Interviewer: The target is a KTSC domain-containing protein from Hymenobacter, possibly just one domain of it: MPYSLQTFQSIPFEQQVTVVWNEGKYIATRYEEEDTVGLYHMDGGFFVELYYDSYQNKMVERTNSFSDPEGLEDYTPYVKLNDLM

The starting binder is a nanobody, numbered sequentially: EVQLVESGGGLVQAGGSLRLSCAASGSISEENIMRWYRQAPGKQRELVASIFPGGRTNYVDSVKGRFTISRDNAENTLYLQMNSLKPEDTAVYYCWDLDPAQKFTEYWGQGTQVTVSS

The two are predicted to dock like this:
């Protein structure tokens, strides 16, 4: 069974990253200050952003997960919402 | 997989110019950050320049005003125009690409040597 959003948000950060690697499909990238942000569509029907520090630590440093389409606004030039829903 | 191949390096006198090219085997996405790094003998590899989605650029202070990073997505090529070269710019220059779709895999070229004589 794929992770639901609720279950995903309850597990520790490092497990969240592993779940994205296992169940996530890459959609788009954006830049936020110093971070490279990858957007992924999860098998469970929600979205996860992975924030990657490519300058110093060379690792994912935080996540943001959501199901609300408002979270996709920063990606609108690159993503058609119908293809994700 | 992505392969990156740098070219355009060589020997040049101080004050001279070179243009480095980095050819990619796959499509270069406007959504990716790409960078040039350099490594002088006995030193750690250092960031030189970045180009961001939308075309913004950043440079290390030592090259600001002298170097220009650009990319041509139609030609799958990243460029570094280097003007007013100094002996301190002597290094192997590496092209770099980051692929979030492949777990933020970093792709590196093999490098091209730039030697600036005084």
């Amino acid at each position: 069974m794929p992770y639901s959003l609720q279950t995903f948000q309850s597990i520790p950060f490092e497990q969240q990253v592993t779940v994205v690697w296992n169940e996530g499909k890459y959609i788009a990238t954006r830049y936020e200050e110093e971070d490279t942000v990858g957007l992924y569509h999860m098998d469970g029907g929600f979205f996860v952003e992975l924030y990657y520090d490519s300058y110093q630590n060379k690792m994912v440093e935080r996540t943001n997960s959501f199901s609300d389409p408002e979270g996709l606004e920063d990606y609108t030039p690159y993503v058609k919402l119908n293809d994700l829903m | 997989e992505v392969q990156l191949v740098e070219s355009g390096g060589g020997l040049v006198q101080a004050g001279g110019s070179l243009r480095l090219s980095c050819a990619a085997s796959g499509s270069i996405s406007e959504e990716n950050i790409m960078r040039w790094y350099r490594q002088a003998p006995g030193k750690q590899r250092e960031l030189v320049a970045s180009i961001f989605p939308g075309g913004r650029t950043n440079y290390v202070d030592s090259v600001k005003g002298r170097f220009t990073i650009s990319r041509d997505n139609a030609e799958n090529t990243l460029y570094l125009q280097m003007n007013s070269l100094k002996p301190e710019d002597t290094a192997v220059y590496y092209c770099w690409d980051l692929d979030p779709a492949q777990k933020f895999t970093e792709y590196w070229g093999q490098g091209t040597q730039v030697t600036v004589s005084s």

Designer: Every structure here is modeled, so each effect on binding is a prediction rather than a measurement.

Interviewer: Are P100Y and K103R together expected to increase the binder's affinity for the target?

Designer: No, a decrease is expected. In the binder's CDR3, P100 rests against target Y26 and T29, with a backbone hydrogen bond to Y40, while K103 lies against target W21. The mutant has no reliable pose. Losing proline's rigidity may unsettle the loop, but either mutation could be responsible.

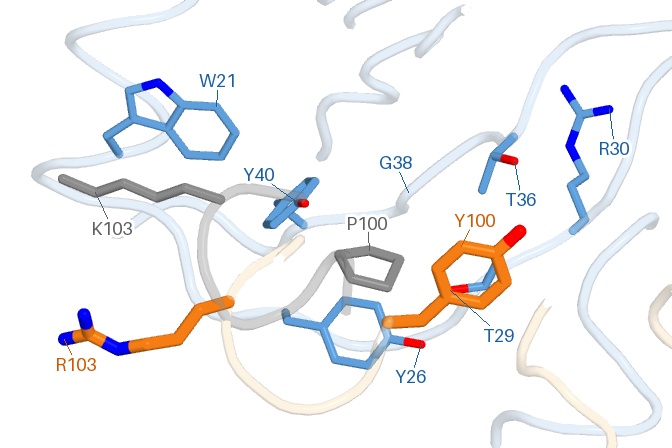
P100Y and K103R, overlaid on the earlier pose near target W21, Y26, T29 and Y40, with old side chains gray, new ones orange and target residues blue. Each close-up shows one of several predicted models, with close polar atoms joined by dashes; the text counts only contacts that most of the models share.

Interviewer: Suppose E31Y were present. Would this become a poorer binder?

Designer: Yes, a poorer one is predicted. E31 in CDR1 touches target Y78. A tyrosine could in principle stack there, but the binder's placement becomes uncertain, and the contacts don't explain why.

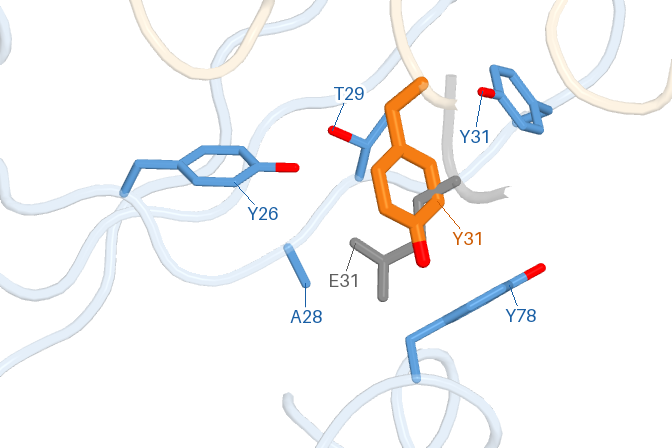
Binder mutation E31Y, with target Y26, Y31 and Y78.

Interviewer: How does R35Q with F104V look for binding?

Designer: Poor; predicted binding deteriorates. R35 in CDR1 hydrogen-bonds to target S54, including its backbone, and leans on Y55. F104 in CDR3 nestles among target W21, T36, L50, Y52 and V60. No dependable pose emerges. Valine may underfill that largely hydrophobic pocket, or glutamine may fall short of arginine's partners.

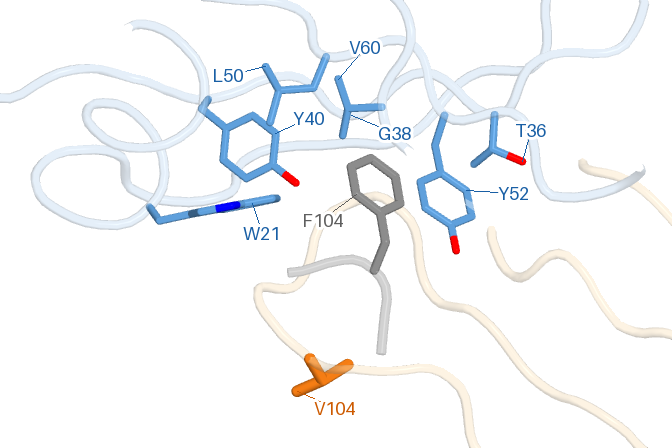
F104V, overlaid on the earlier pose among target W21, T36, L50, Y52 and V60.

Interviewer: Are E31Q and F104Y likely to make the binder stickier?

Designer: No, it is predicted to be less sticky, with no settled pose. Both changes look mild: glutamine removes a charge beside target Y78, and tyrosine adds a hydroxyl to the ring near target L50 and V60. Burying that hydroxyl could be costly, though its effect isn't isolated.

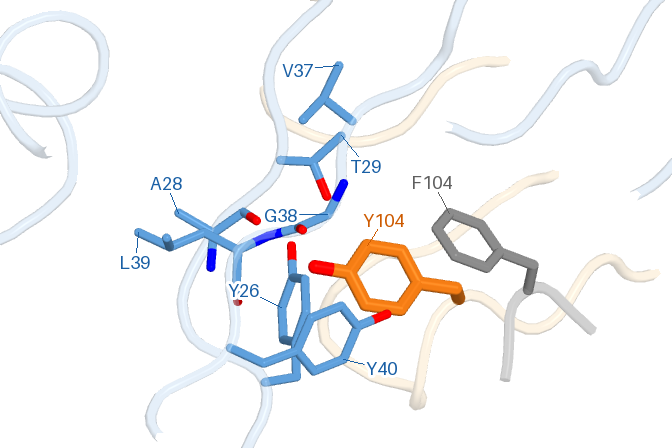
F104Y, overlaid on the earlier pose, with target Y26, T29, G38 and Y40.

Interviewer: Would I33V with R35L likely compromise the binder's hold?

Designer: Yes, a looser hold is expected, and the docking is uncertain. Valine shortens the CDR1 side chain lying against target Y31. Leucine removes R35's positive charge near target K58, which sounds helpful, but it cannot make arginine's hydrogen bonds to target S54.

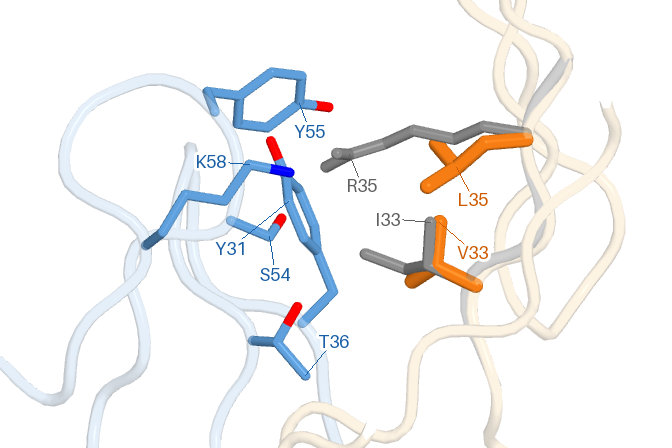
I33V and R35L, overlaid on the earlier pose near target Y31, S54, Y55 and K58.

Interviewer: Is R35S with A101Y expected to increase affinity?

Designer: No, a decrease is expected, again without a trustworthy pose. A101 in CDR3 sits against target Y26, where tyrosine may be too bulky, and serine has little of arginine's reach toward target S54. Every R35 replacement so far fares worse, though always alongside another mutation. The starting sequence remains the template.

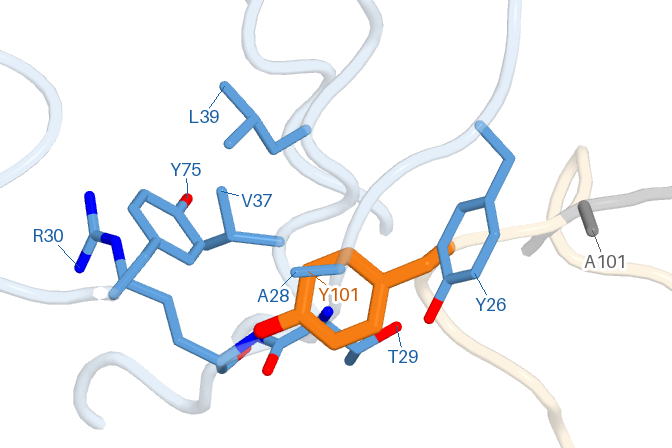
A101Y, overlaid on the earlier pose near target Y26, A28 and T29.

Interviewer: Suppose N32R and F52S were present. Would this become a poorer binder?

Designer: No, it is predicted to be a far better one, and it becomes the template. N32 in CDR1 has no lasting target contact, and arginine only grazes target Y31. In CDR2, serine gives up F52's packing against that same tyrosine. These contacts don't account for so large a gain. The loops may settle differently, but neither mutation can take the credit alone.

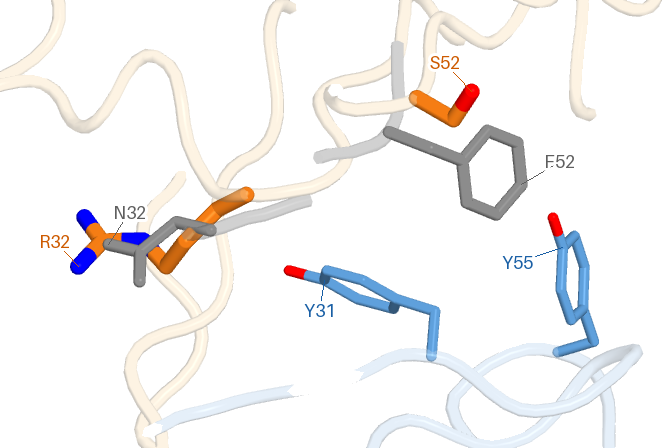
N32R and F52S, with target Y31 and Y55.

Interviewer: On that template, how does K103Y look for binding?

Designer: Very poor; predicted binding deteriorates sharply, and the pose becomes unreliable. K103 lies against target W21. Lysine's flexible chain and positive charge can both suit a tryptophan face, and a stiff, neutral ring may be unable to copy that arrangement.

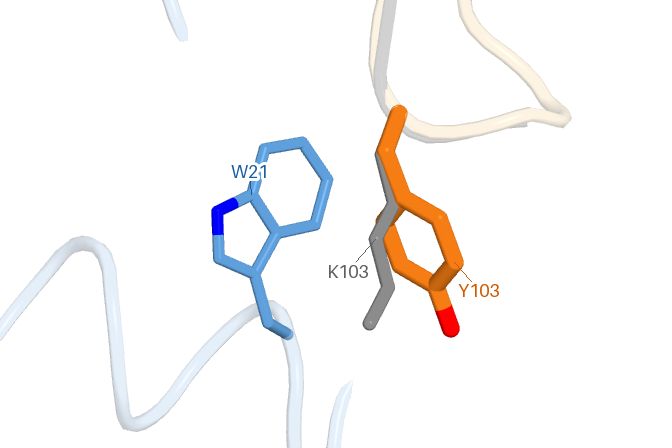
K103Y beside target W21.

Interviewer: Are P100Q and K103S likely to make the binder stickier?

Designer: No, it is expected to be far less sticky, with no clear placement. Glutamine frees the backbone where proline meets target Y26, T29 and Y40, and serine offers little surface to target W21. Both losses are plausible, and I can't separate them.

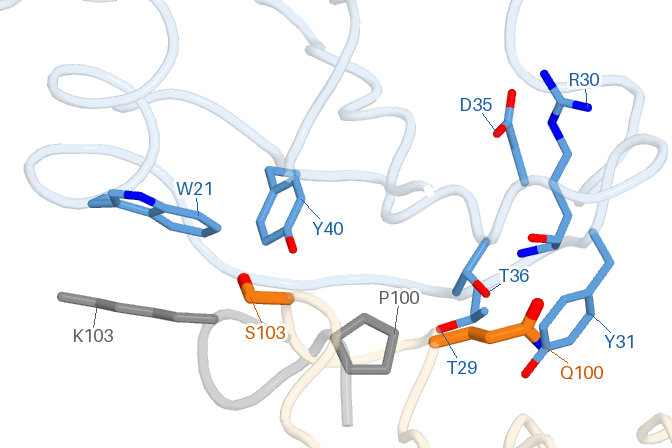
P100Q and K103S, overlaid on the earlier pose near target W21, T29 and Y40.

Interviewer: Would W96N with L98K likely compromise the hold?

Designer: Yes, severely, according to the prediction. In CDR3, W96 covers target S54, and L98 fits against target T36 and Y52. The mutant finds no convincing pose. Swapping these hydrophobic side chains for a small amide and a charge probably sacrifices close packing.

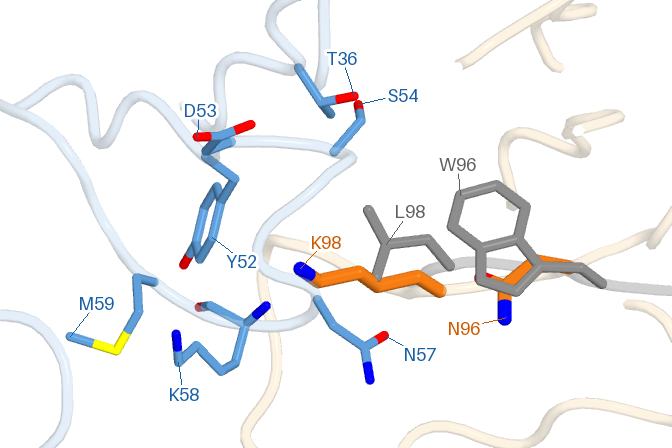
W96N and L98K, with target T36, Y52, S54 and K58.

Interviewer: Is W96F with P100R expected to increase affinity?

Designer: No, a large decrease is expected, and the docking is unresolved. Phenylalanine keeps a ring, though a smaller one, for target S54. Arginine puts a long, charged chain where compact proline meets target Y26 and T29. The P100 replacements all lose ground, which suggests proline shapes this loop, but none is made alone.

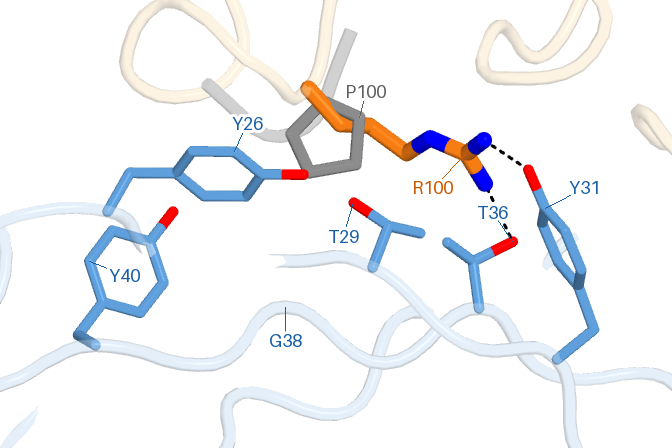
P100R, with target Y26, T29 and Y40.

Interviewer: Suppose P53A and R56K were present. Would this become a poorer binder?

Designer: Yes, a poorer one is predicted. Both sit in CDR2. P53 presses on target Y31, and alanine loses that contact, while neither arginine nor lysine at 56 steadily touches the target. The template's backbone hydrogen bond from I33 to target Y31 also disappears. That points toward the proline, without proving it.

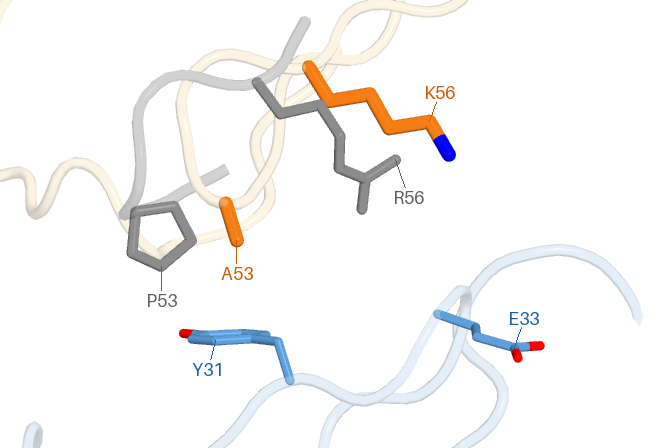
P53A and R56K, with target Y31 and E33.

Interviewer: How does K103R with E106L look for binding?

Designer: Very poor; predicted binding falls steeply, and no pose is dependable. E106 in CDR3 forms a salt bridge with target K58, which leucine cannot make. Arginine keeps the charge beside target W21 but changes the shape, so it may contribute too.

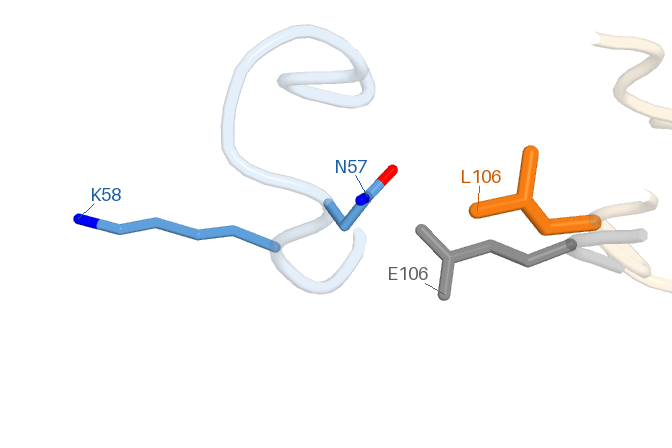
E106L, with target N57 and K58.

Interviewer: Is I33E likely to make the binder stickier?

Designer: Yes, it is predicted to be stickier, and this becomes the template. Glutamate keeps isoleucine's packing and backbone hydrogen bond with target Y31, and adds a hydrogen bond to target Y55. Its carbon stem apparently supplies enough packing while its carboxylate reaches a new partner.

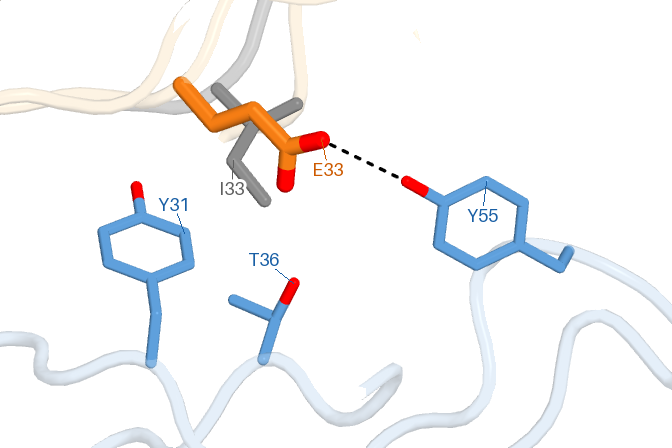
I33E, with target Y31, T36 and Y55.

Interviewer: Would L98F likely compromise the hold?

Designer: Yes, a much weaker hold is expected. Phenylalanine still touches target T36 and Y52, as leucine does, but the binder's F104 loses its contact with T36. The rigid, larger ring may crowd a space that the two binder residues share.

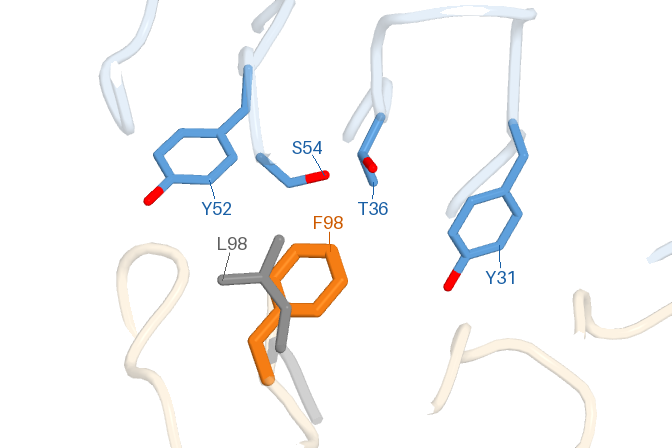
L98F, with target T36, Y52 and S54.

Interviewer: Is S52F with N58R expected to increase affinity?

Designer: Yes, an increase is expected, and both enter the template. Phenylalanine returns to position 52 and regains the packing on target Y31 that serine lacks. N58 in CDR2 makes no steady contact, whereas arginine brushes target E33 and Y55. Restored packing and attraction to that glutamate could each help. Evidently the earlier gain can survive without serine at 52.

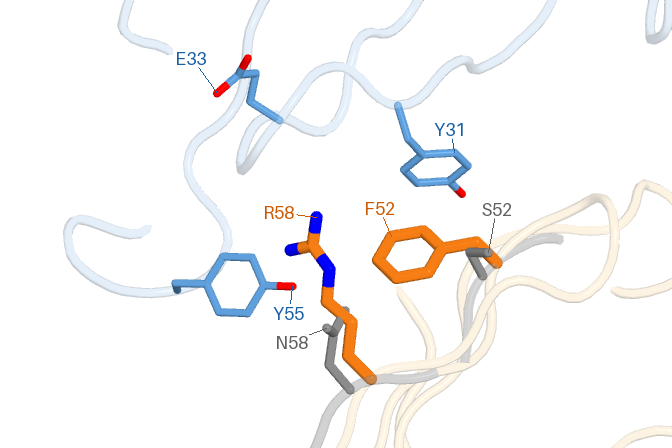
S52F and N58R, with target Y31, E33 and Y55.

Interviewer: Suppose L98M were present. Would this become a poorer binder?

Designer: No, it is predicted to be about as good, so the template keeps leucine. Methionine retains the contacts with target T36 and Y52 and also reaches S54. The binder's framework L47 gains packing on target Y55, and its R58 hydrogen-bonds to the backbone of target E33. F104 again loses target T36, so that loss alone probably doesn't explain the drop with L98F. Methionine's flexibility and the added contacts may compensate.

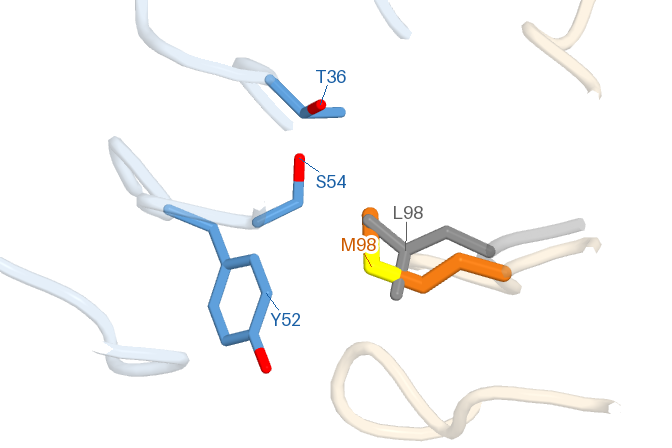
L98M, with target T36, Y52 and S54.

Interviewer: How does F52M look for binding?

Designer: Unremarkable, with predicted binding essentially unchanged, so phenylalanine stays. Methionine lies against target Y31 just as the ring does, which suggests this contact needs hydrophobic surface more than aromatic stacking.

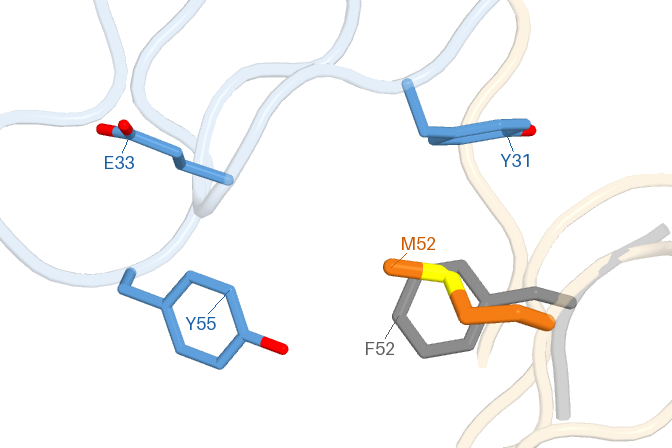
F52M, with target Y31, E33 and Y55.

Interviewer: Which design comes out best overall?

Designer: The template carrying N32R, I33E and N58R, with the original F52 restored. It is predicted to bind far better than the starting nanobody, and its interface is modeled with confidence.

Its sequence is: EVQLVESGGGLVQAGGSLRLSCAASGSISEEREMRWYRQAPGKQRELVASIFPGGRTRYVDSVKGRFTISRDNAENTLYLQMNSLKPEDTAVYYCWDLDPAQKFTEYWGQGTQVTVSS

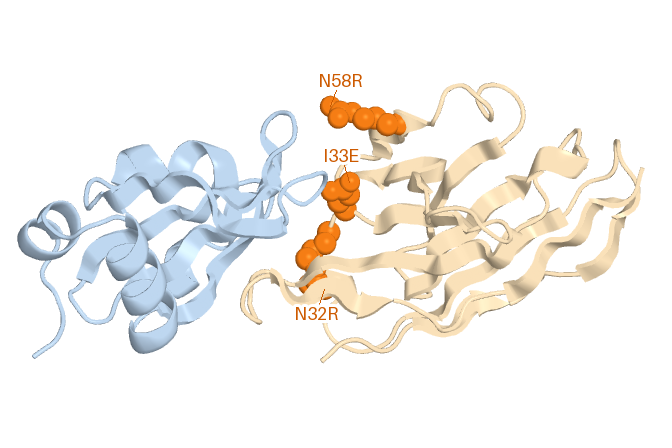
The final complex, with the target pale blue, the binder pale orange and side chains that differ from the start as orange spheres.

Interviewer: What does this target want from a binder?

Designer: The predictions favor a closely fitted CDR3. That means phenylalanine at 104 among target W21, T36, L50, Y52 and V60, and leucine or methionine at 98 against target T36 and Y52. Around them, binder W96 covers target S54, P100 and A101 offer compact side chains to target Y26, K103 lies on target W21, and E106 pairs with target K58.

In the other loops, they favor glutamate at 33 linking target Y31 and Y55, and arginine at 35 hydrogen-bonding to target S54. Proline at 53 and phenylalanine or methionine at 52 supply packing on target Y31. Arginines at 32 and 58 belong to improved designs, though their own contributions are uncertain.

The clearest things to avoid are the single mutations L98F, K103Y and E31Y, each of which adds an aromatic ring and lowers predicted binding. Replacing binder R35, P53, W96, P100, A101, F104 or E106 also looks risky, although that evidence comes only from paired mutations.